# Side-chain replacements in a minibinder against intestinal fatty acid-binding protein

This site on the intestinal fatty acid-binding protein of Xenopus laevis posed a problem of mixed chemistry. A helix presented isoleucine, valine and leucine side chains among lysines and a histidine, while the neighbouring strands and loops offered a phenylalanine, polar side chains and backbone groups. A binder had to cover nonpolar surface without leaving the polar groups stripped of water and short of partners.

Target sequence: AFDGTWKVDRSENYEKFMEVMGVNIVKRKLGAHDNLKVIIQQDGNNFTVKESSTFRNIEIKFTLAQPFEYSLADGTELNGAWFLQDNQLLGTFTRKDNGKVLQTTRQIIGDELVQTYEYEGTESKRIFKRG

Starting minibinder, 88 residues: QSEPELISRRLVGFIRELEAIVDSEGGADEIREAFSDRLFRRFVRNLKEPAKHLSRREKRRLKRLLQRIARILRVNISDATYERVLFN

Here is the predicted structure of the unmutated complex.
């Protein structure tokens, strides 16, 4: 399902989302042009997600329902977990700097991976195609 | 991406936006806050692939912008590096 190589194709409201998240204007422009690629490997409840972009390459390993720490590209520190429900990944993360919650999902719709973000009432999407 | 011309137009728009920031009051501080030495060098290196879709004039514009940012950051990037990334 989620396994494979995914390249960002388009984004919706992503710069506004980053602005509400407090991301510096230069970093917002860089993020809007990041050419993000994610490689997802799932083994039972264990995921390995490799993120590659113009600005960084990282590997994230997590187990469903188990909290872990993650740093966003702008340096925002998060603590949270991913859950799997009805073939959707549901992520809930708390910012260490202010305690506010970022909610995110990953879902396959057709042949596309759709990742959503919700923070303080602002919603955004990044849509990926297999590559 | 799916459309090389779209990539070129997006990069030109991005160049214009960064130029406006560099020219603005407080822009140097925004640049310094956003980039470490390592991040900026990575950013420059990773421009090689998308820059292939730029005209020679657009590549020169991008080089000038990168040189301005490098000066703000006090990061030394050789002309040979810019040539390899943008014009090779």
């Amino acid at each position: 399902a989620f396994d494979g190589t995914w390249k960002v194709d388009r984004s919706e409201n992503y710069e506004k989302f980053m602005e509400v998240m407090g991301v510096n204007i230069v970093k917002r422009k860089l993020g809007a042009h990041d050419n993000l690629k994610v490689i997802i490997q799932q083994d039972g409840n264990n995921f390995t997600v490799k993120e590659s972009s113009t600005f960084r390459n990282i590997e994230i390993k997590f187990t469903l329902a188990q909290p872990f720490e993650y740093s966003l590209a702008d340096g925002t520190e998060l603590n949270g977990a991913w859950f799997l429900q009805d073939n959707q990944l549901l992520g809930t993360f708390t910012r260490k700097d202010n305690g506010k919650v970022l909610q995110t999902t990953r879902q396959i719709i057709g042949d596309e991976l759709v990742q959503t973000y919700e923070y303080e009432g602002t919603e955004s999407k990044r849509i990926f195609k297999r590559g | 991406q799916s459309e090389p011309e779209l990539i070129s137009r997006r990069l030109v728009g991005f160049i214009r936006e960064l130029e406006a920031i560099v020219d603005s009051e407080g822009g140097a501080d925004e640049i310094r806050e956003a980039f470490s030495d390592r991040l900026f060098r990575r950013f420059v290196r990773n421009l090689k692939e998308p820059a292939k879709h730029l005209s020679r004039r657009e590549k020169r514009r991008l080089k000038r912008l990168l040189q301005r940012i490098a000066r703000i950051l006090r990061v030394n990037i050789s002309d040979a590096t810019y040539e390899r990334v943008l014009f090779n």

All structures and effects on binding described here were computed, and none was measured. Each trial was built on and compared with the reference, meaning the best design up to that point.

## Trial 1: Ala34Trp/Leu39Val

Ala34Trp/Leu39Val was predicted to destabilize the complex. In the binder's second helix, Trp34 kept alanine's contacts with target Val26 and Lys27 and also reached Leu30, but binder Ile31 lost its packing against Val26. In the third helix, the shorter Val39 gave up leucine's contact with target Phe55. Either loss could have contributed, and the starting design remained the reference.

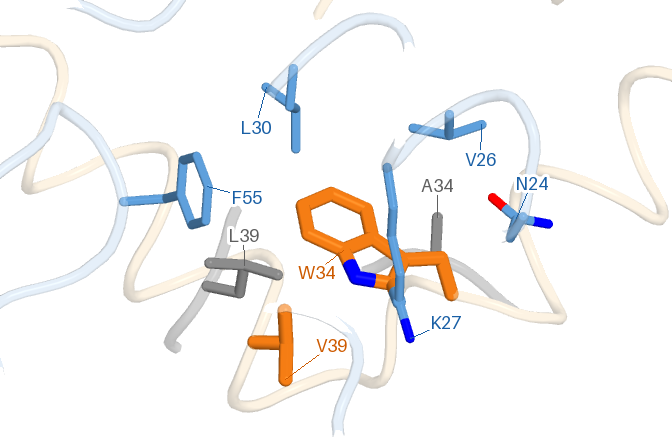
Ala34Trp/Leu39Val, with old side chains in gray, new ones in orange, and target Asn24, Val26, Lys27, Leu30 and Phe55 in blue. Dashes in these pictures mark polar contacts in a single prediction; the text follows the consensus of the predictions, so the two can differ.

## Trial 2: Arg74Gly

Arg74Gly left the predicted stability about the same and was not kept. Neither residue made a lasting contact with the target from this binder loop. A hydrogen bond appeared elsewhere, between binder Glu17 and target His33, without evident benefit.

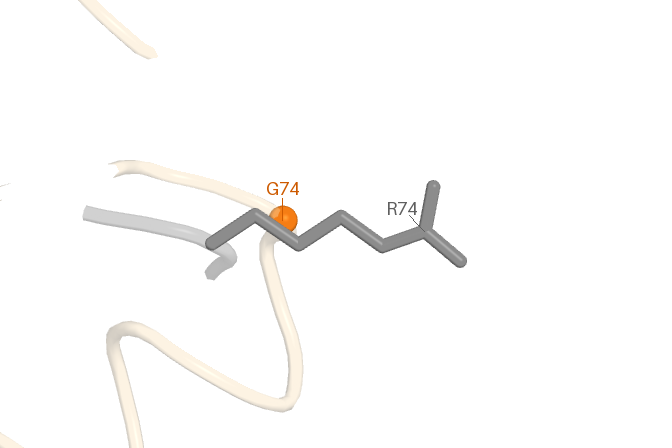
Arg74Gly, with no target residue near enough to be drawn.

## Trial 3: Phe14His

Phe14His, in the first helix, was predicted to destabilize the complex and was dropped. The phenylalanine had rested against target Lys29, Leu30 and His33. Histidine kept the latter two contacts and added a hydrogen bond to the His33 backbone, which perhaps did not repay the cost of taking a more polar ring out of water.

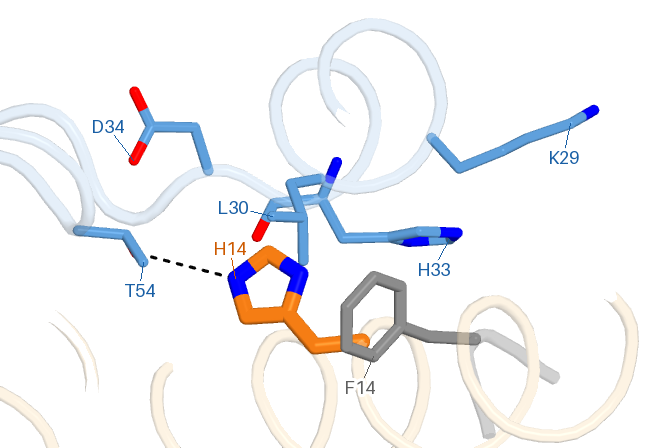
Phe14His beside target Lys29, Leu30, His33, Asp34 and Thr54.

## Trial 4: Leu39Phe

Leu39Phe was predicted to stabilize the complex greatly, and this variant became the reference. Where leucine had touched target Phe55, phenylalanine lay against target Leu30. Binder Arg10 also gained a hydrogen bond to the backbone of target Asp9. The larger ring plausibly filled the nonpolar space beside Leu30 better, a reading consistent with the smaller valine having lost contact altogether.

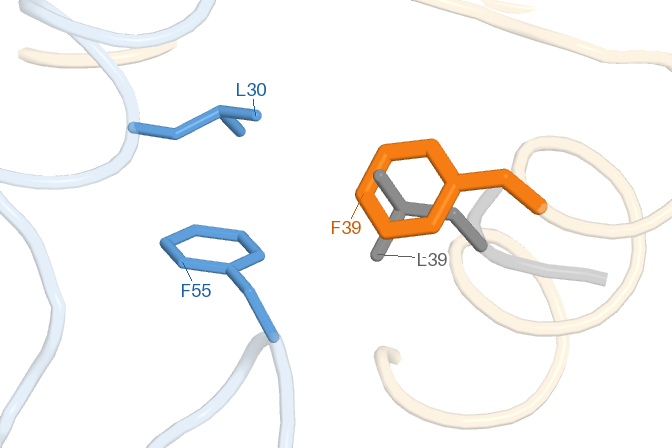
Leu39Phe with target Leu30 and Phe55.

## Trial 5: Glu17Gln/Ala34Gln

A large destabilization was predicted for Glu17Gln/Ala34Gln, so the reference stood. Binder Glu17, in the first helix, had formed a salt bridge with target Lys29 and a hydrogen bond with His33, while Ala34 had fitted against target Val26 and Lys27. The variant could not be placed reliably on the target. Lost charge at one position and added polar bulk at the other were both possible causes.

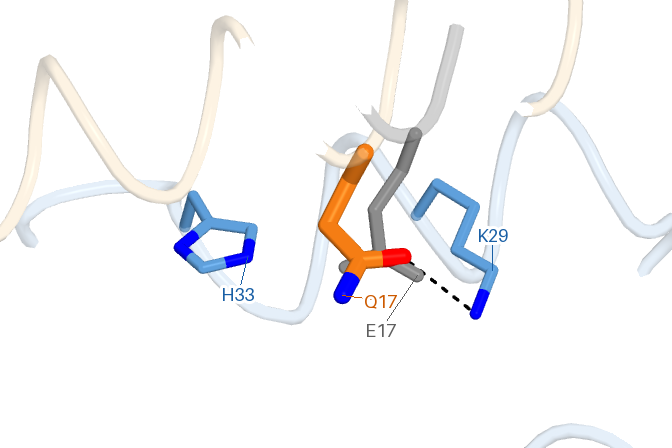
Glu17Gln near target Lys29 and His33.

## Trial 6: Phe14His/Ala34Leu

Phe14His/Ala34Leu was predicted to destabilize the complex severely and was discarded. It altered binder residues that had covered the target helix from Val26 to His33, and no dependable binding arrangement emerged. Histidine alone had done less damage, which suggested an added cost from leucine, although that comparison involved an earlier reference.

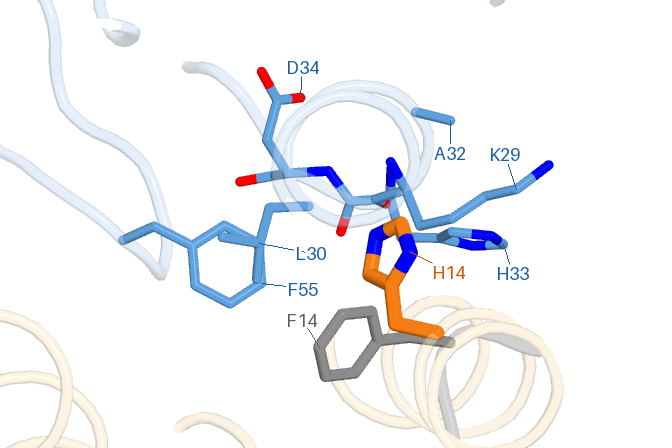
Phe14His, with the variant overlaid on the earlier design's pose, among target Lys29, Leu30, His33 and Phe55.

## Trial 7: Glu17Asp

With Glu17Asp the complex was predicted to be more stable, and the replacement was carried forward. Aspartate, one methylene shorter, preserved the salt bridge to target Lys29 and the hydrogen bond to His33. Unlike glutamate, it did not sit close to the negative charge of target Glu15. Relief of that repulsion probably outweighed the packing lost between binder Phe14 and target Lys29, and between binder Leu18 and target Val26.

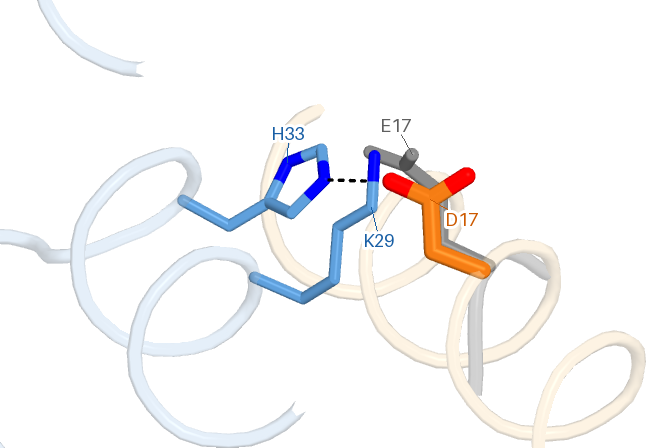
Glu17Asp with target Lys29 and His33.

## Trial 8: Ile7Arg

Ile7Arg was predicted to destabilize the complex and was set aside. Isoleucine, early in the first helix, had only grazed target Asn35, whereas arginine packed against it. Binder Phe14 and Leu18 also recovered their lost packing, so the contacts did not explain the result.

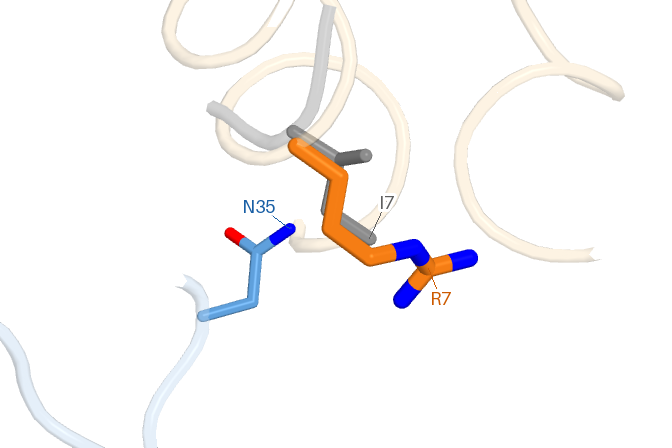
Ile7Arg next to target Asn35.

## Trial 9: Ala34Leu

On its own, Ala34Leu brought a large predicted destabilization, and alanine stayed. Leucine touched the same target residues, Val26 and Lys27, but in the binder's third helix Phe39 lost target Leu30 and Phe43 lost target Thr54. Binder Phe14 and Leu18 meanwhile regained packing. Extra bulk at this close approach may have shifted how the binder sat, as the tryptophan variant had also hinted, though the penalty did not simply follow size.

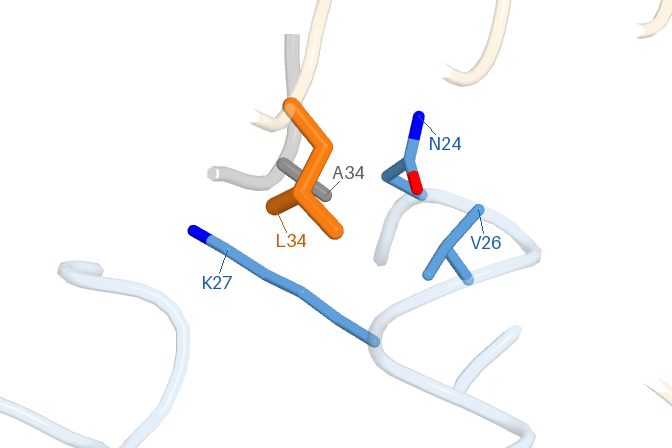
Ala34Leu facing target Asn24, Val26 and Lys27.

## Trial 10: Arg10Gln

The binder replacement Arg10Gln was predicted to destabilize the complex and was not retained. From the first helix, arginine had hydrogen-bonded to target Asn35 and to the backbone of Val8 and Asp9, besides contacting His33. Glutamine engaged only His33, and binder contacts around target Thr54 were rearranged. The shorter, neutral amide apparently could not match the reach and multiple donors of a guanidinium group.

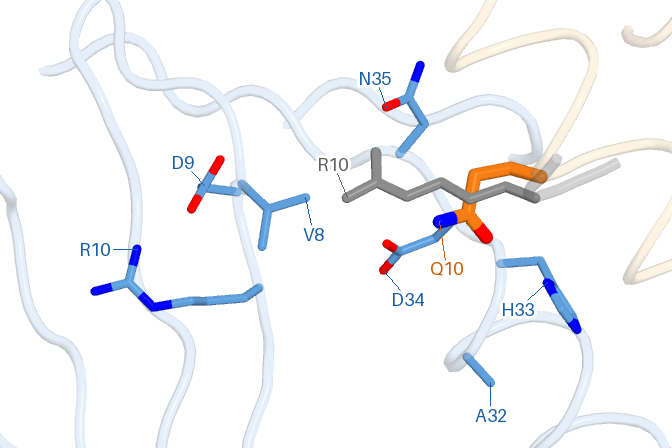
Binder Arg10Gln among target Val8, Asp9, Arg10, His33 and Asn35.

## Trial 11: Phe14Leu/Phe43Tyr

Together, Phe14Leu/Phe43Tyr were predicted to stabilize the complex, and both entered the reference. Leu14 kept the contacts with target Leu30 and His33 and added Lys29, while Tyr43 lay against target Leu30 and Thr54 just as phenylalanine had. Binder Ala34 lost touch with target Lys27. Leucine may have fitted the target helix better while remaining nonpolar, but neither replacement was tested alone, so the gain belonged to the pair.

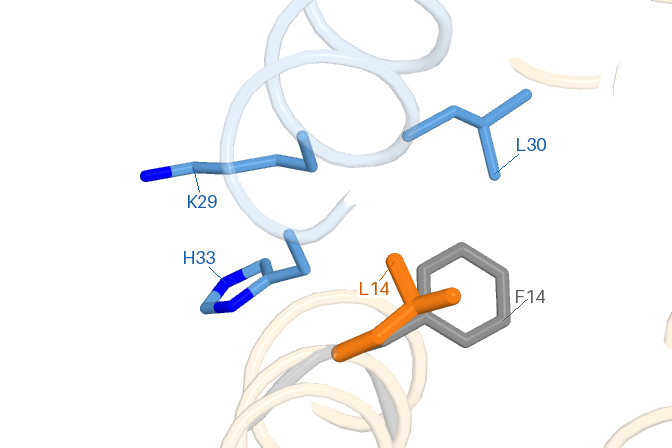
Phe14Leu against target Lys29, Leu30 and His33.

## Trial 12: Asp17Leu/Phe35Gln

Asp17Leu/Phe35Gln was strongly destabilizing in the prediction and went no further. Asp17 had supplied a charged partner for target Lys29 and a hydrogen bond to His33, and Phe35, in a binder loop, had covered target Val26 and Leu30. The variant had no trustworthy pose from which to read new contacts. Each replacement reversed the polarity of its position, so either could have been responsible.

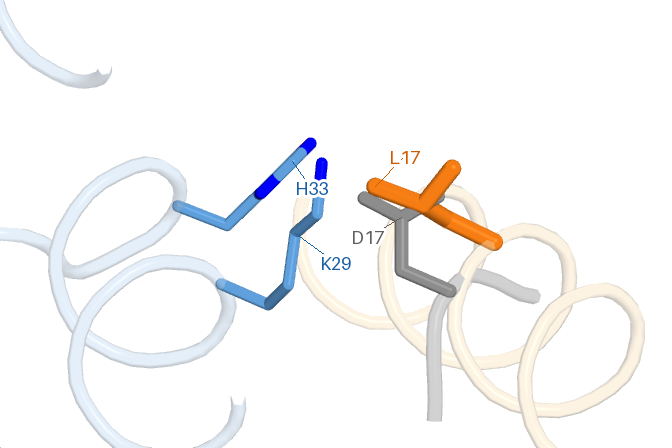
Asp17Leu near target Lys29 and His33.

## Trial 13: Glu33Arg/Leu47Tyr

Predicted stability fell with Glu33Arg/Leu47Tyr, leaving the reference unchanged. Binder Glu33, in the second helix, had hydrogen-bonded to target Asn24, which arginine scarcely contacted. In the third helix, Tyr47 kept leucine's packing against target Thr54. Some packing was gained elsewhere, but binder Phe39 lost target Leu30, and binder Glu30 and Arg42 lost hydrogen bonds to target Asn24 and Phe55, respectively. These losses may explain the decline, which could not be assigned to one replacement.

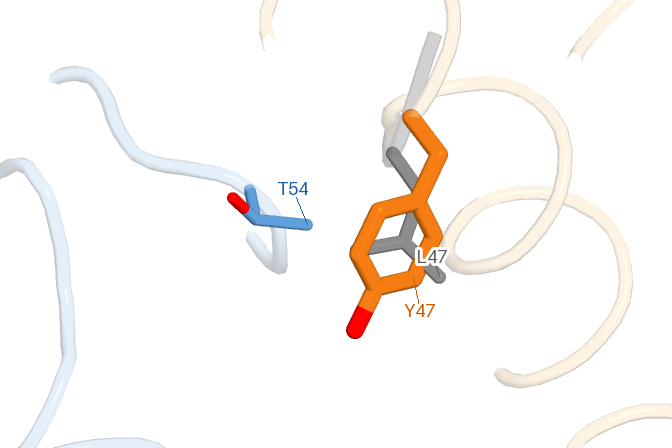
Leu47Tyr beside target Thr54.

## Trial 14: Ile31Thr

Ile31Thr was predicted to destabilize the complex sharply and was rejected. Isoleucine had packed against target Val26 from the second helix, and the smaller, more polar threonine only brushed it. Binder Glu30 and Glu33 both lost hydrogen bonds to target Asn24, and binder Leu47 came away from target Thr54. The isoleucine therefore seemed to help position the binder beyond making its own contact.

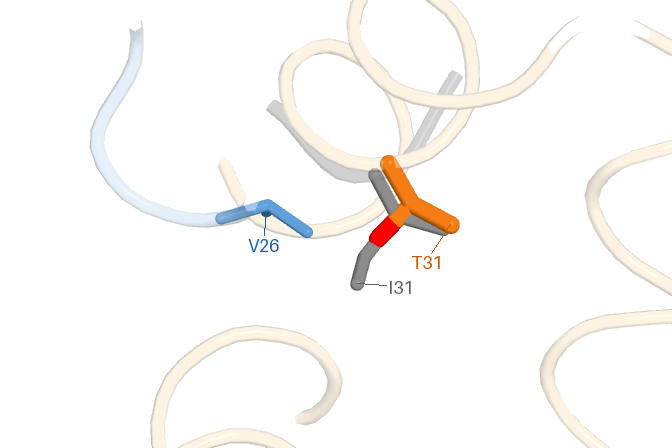
Ile31Thr with target Val26.

## Trial 15: Glu3Ser

Glu3Ser made no appreciable difference to predicted stability, and glutamate was retained. Near the binder's amino terminus, Glu3 had formed a salt bridge with target Lys7, whereas serine found no regular partner. Ion pairs at the edge of an interface often contribute little because water competes for both charges, which may have applied here.

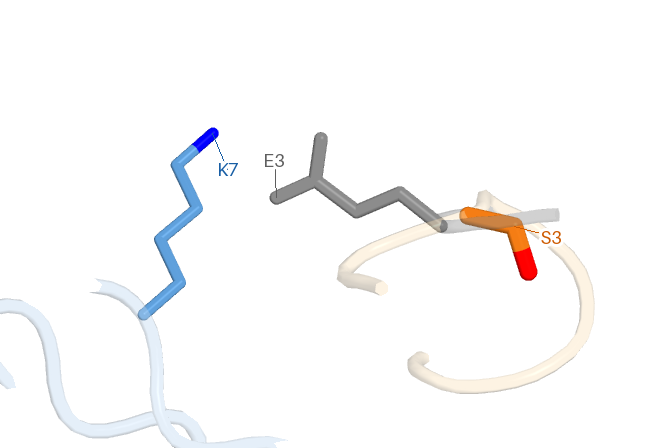
Glu3Ser near target Lys7.

## Trial 16: Arg10Asp/Arg42Leu

For Arg10Asp/Arg42Leu the prediction was a large destabilization, and both binder arginines stayed. Asp10 kept only a backbone hydrogen bond to target His33, and Leu42, in the third helix, lost arginine's bond to the backbone of target Phe55. Other losses included the salt bridge between binder Asp17 and target Lys29. A carboxylate near target Asp9 and Asp34 may also have been repelled, but the two replacements' shares were unresolved.

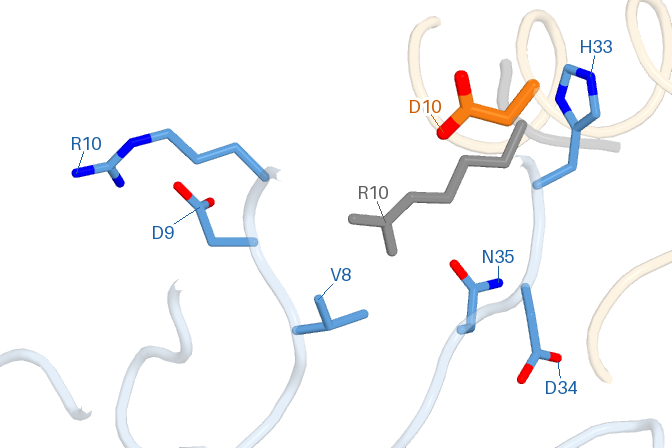
Binder Arg10Asp among target Val8, Asp9, His33, Asp34 and Asn35.

## Trial 17: Arg74Gly

Repeated on the current reference, Arg74Gly was again predicted to be roughly neutral and was not adopted. The loop position still had no persistent target contact with either residue.

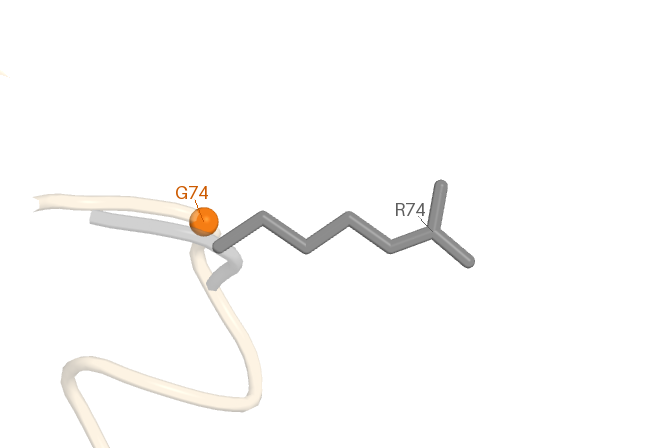
Arg74Gly, with no target residue within drawing distance.

## Trial 18: Ile21Leu

Ile21Leu was predicted neither to stabilize nor to destabilize the complex appreciably, so isoleucine remained. Both isomers covered target Ile25 and Val26 from the first helix, suggesting that branching mattered little here. Binder Ile31 lost its contact with target Val26 at no clear cost, so that contact alone probably did not account for the threonine result.

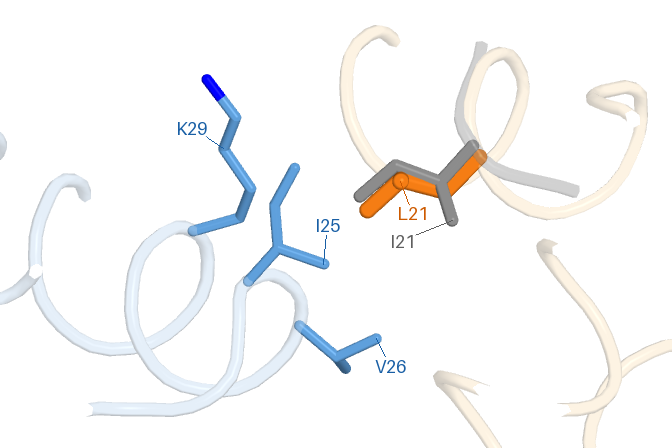
Ile21Leu beside target Ile25, Val26 and Lys29.

## Trial 19: Glu30Asp

Predicted stability was essentially unchanged by Glu30Asp, which was not carried forward. Aspartate still packed against target Ile25 from the second helix but lost glutamate's hydrogen bonding to target Asn24. That bonding appeared dispensable, at least while binder Glu33 still engaged the same residue.

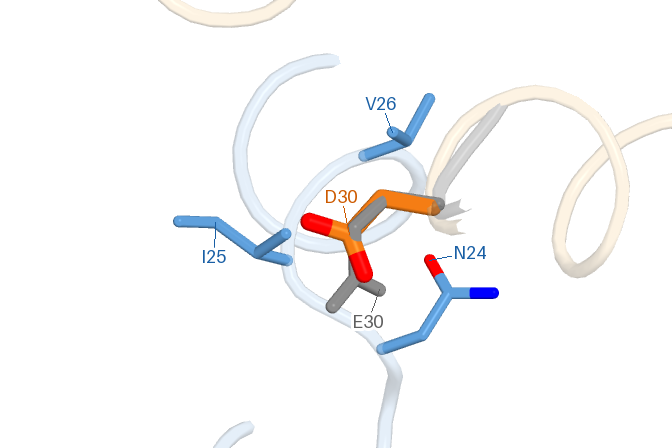
Glu30Asp with target Asn24, Ile25 and Val26.

## The final design: Phe14Leu/Glu17Asp/Leu39Phe/Phe43Tyr

The best design overall was the reference from trial 11, whose four accumulated replacements were predicted to stabilize the complex greatly relative to the start.

Final sequence: QSEPELISRRLVGLIRDLEAIVDSEGGADEIREAFSDRFFRRYVRNLKEPAKHLSRREKRRLKRLLQRIARILRVNISDATYERVLFN

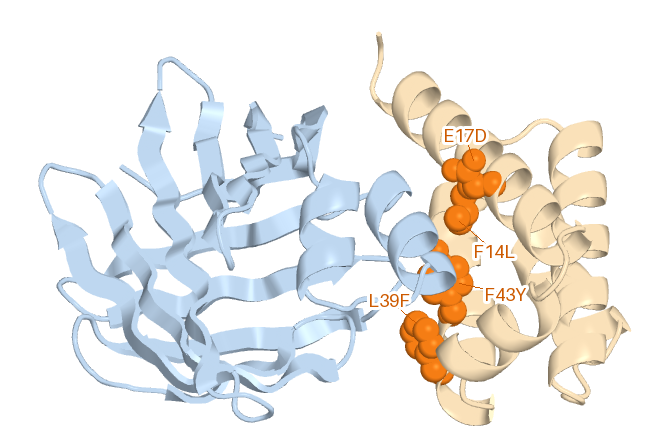
The whole final complex, with the target in pale blue, the binder in pale orange and the side chains that differ from the start as orange spheres.

## What this target wants from a binder

The predictions favored a closely fitted nonpolar cover over target Ile25, Val26, Leu30 and Phe55. On the binder, this meant phenylalanine at 39, the single replacement with the largest predicted gain, along with isoleucine at 31, a small alanine at 34 and either isoleucine or leucine at 21. Leu14 and Tyr43 were favored as a pair, and Phe35 completed the patch, though it was never varied alone.

Around this core, the predictions favored two charged binder residues of suitable length. A long Arg10 reached the backbone of target Val8 and Asp9, and a short Asp17 paired with target Lys29 and His33 while staying clear of Glu15. Binder positions 3, 30 and 74 tolerated the replacements tried.

The changes to avoid in the binder, according to these models, were added bulk at 34, more polar side chains at 14 or 31, arginine at 7 and removal of the arginine at 10. Losing the negative charge at 17 also looked risky, although it was only tried alongside other replacements. Extra contacts did not reliably raise predicted stability, and a larger side chain was favored only where the rest of the interface stayed largely in place.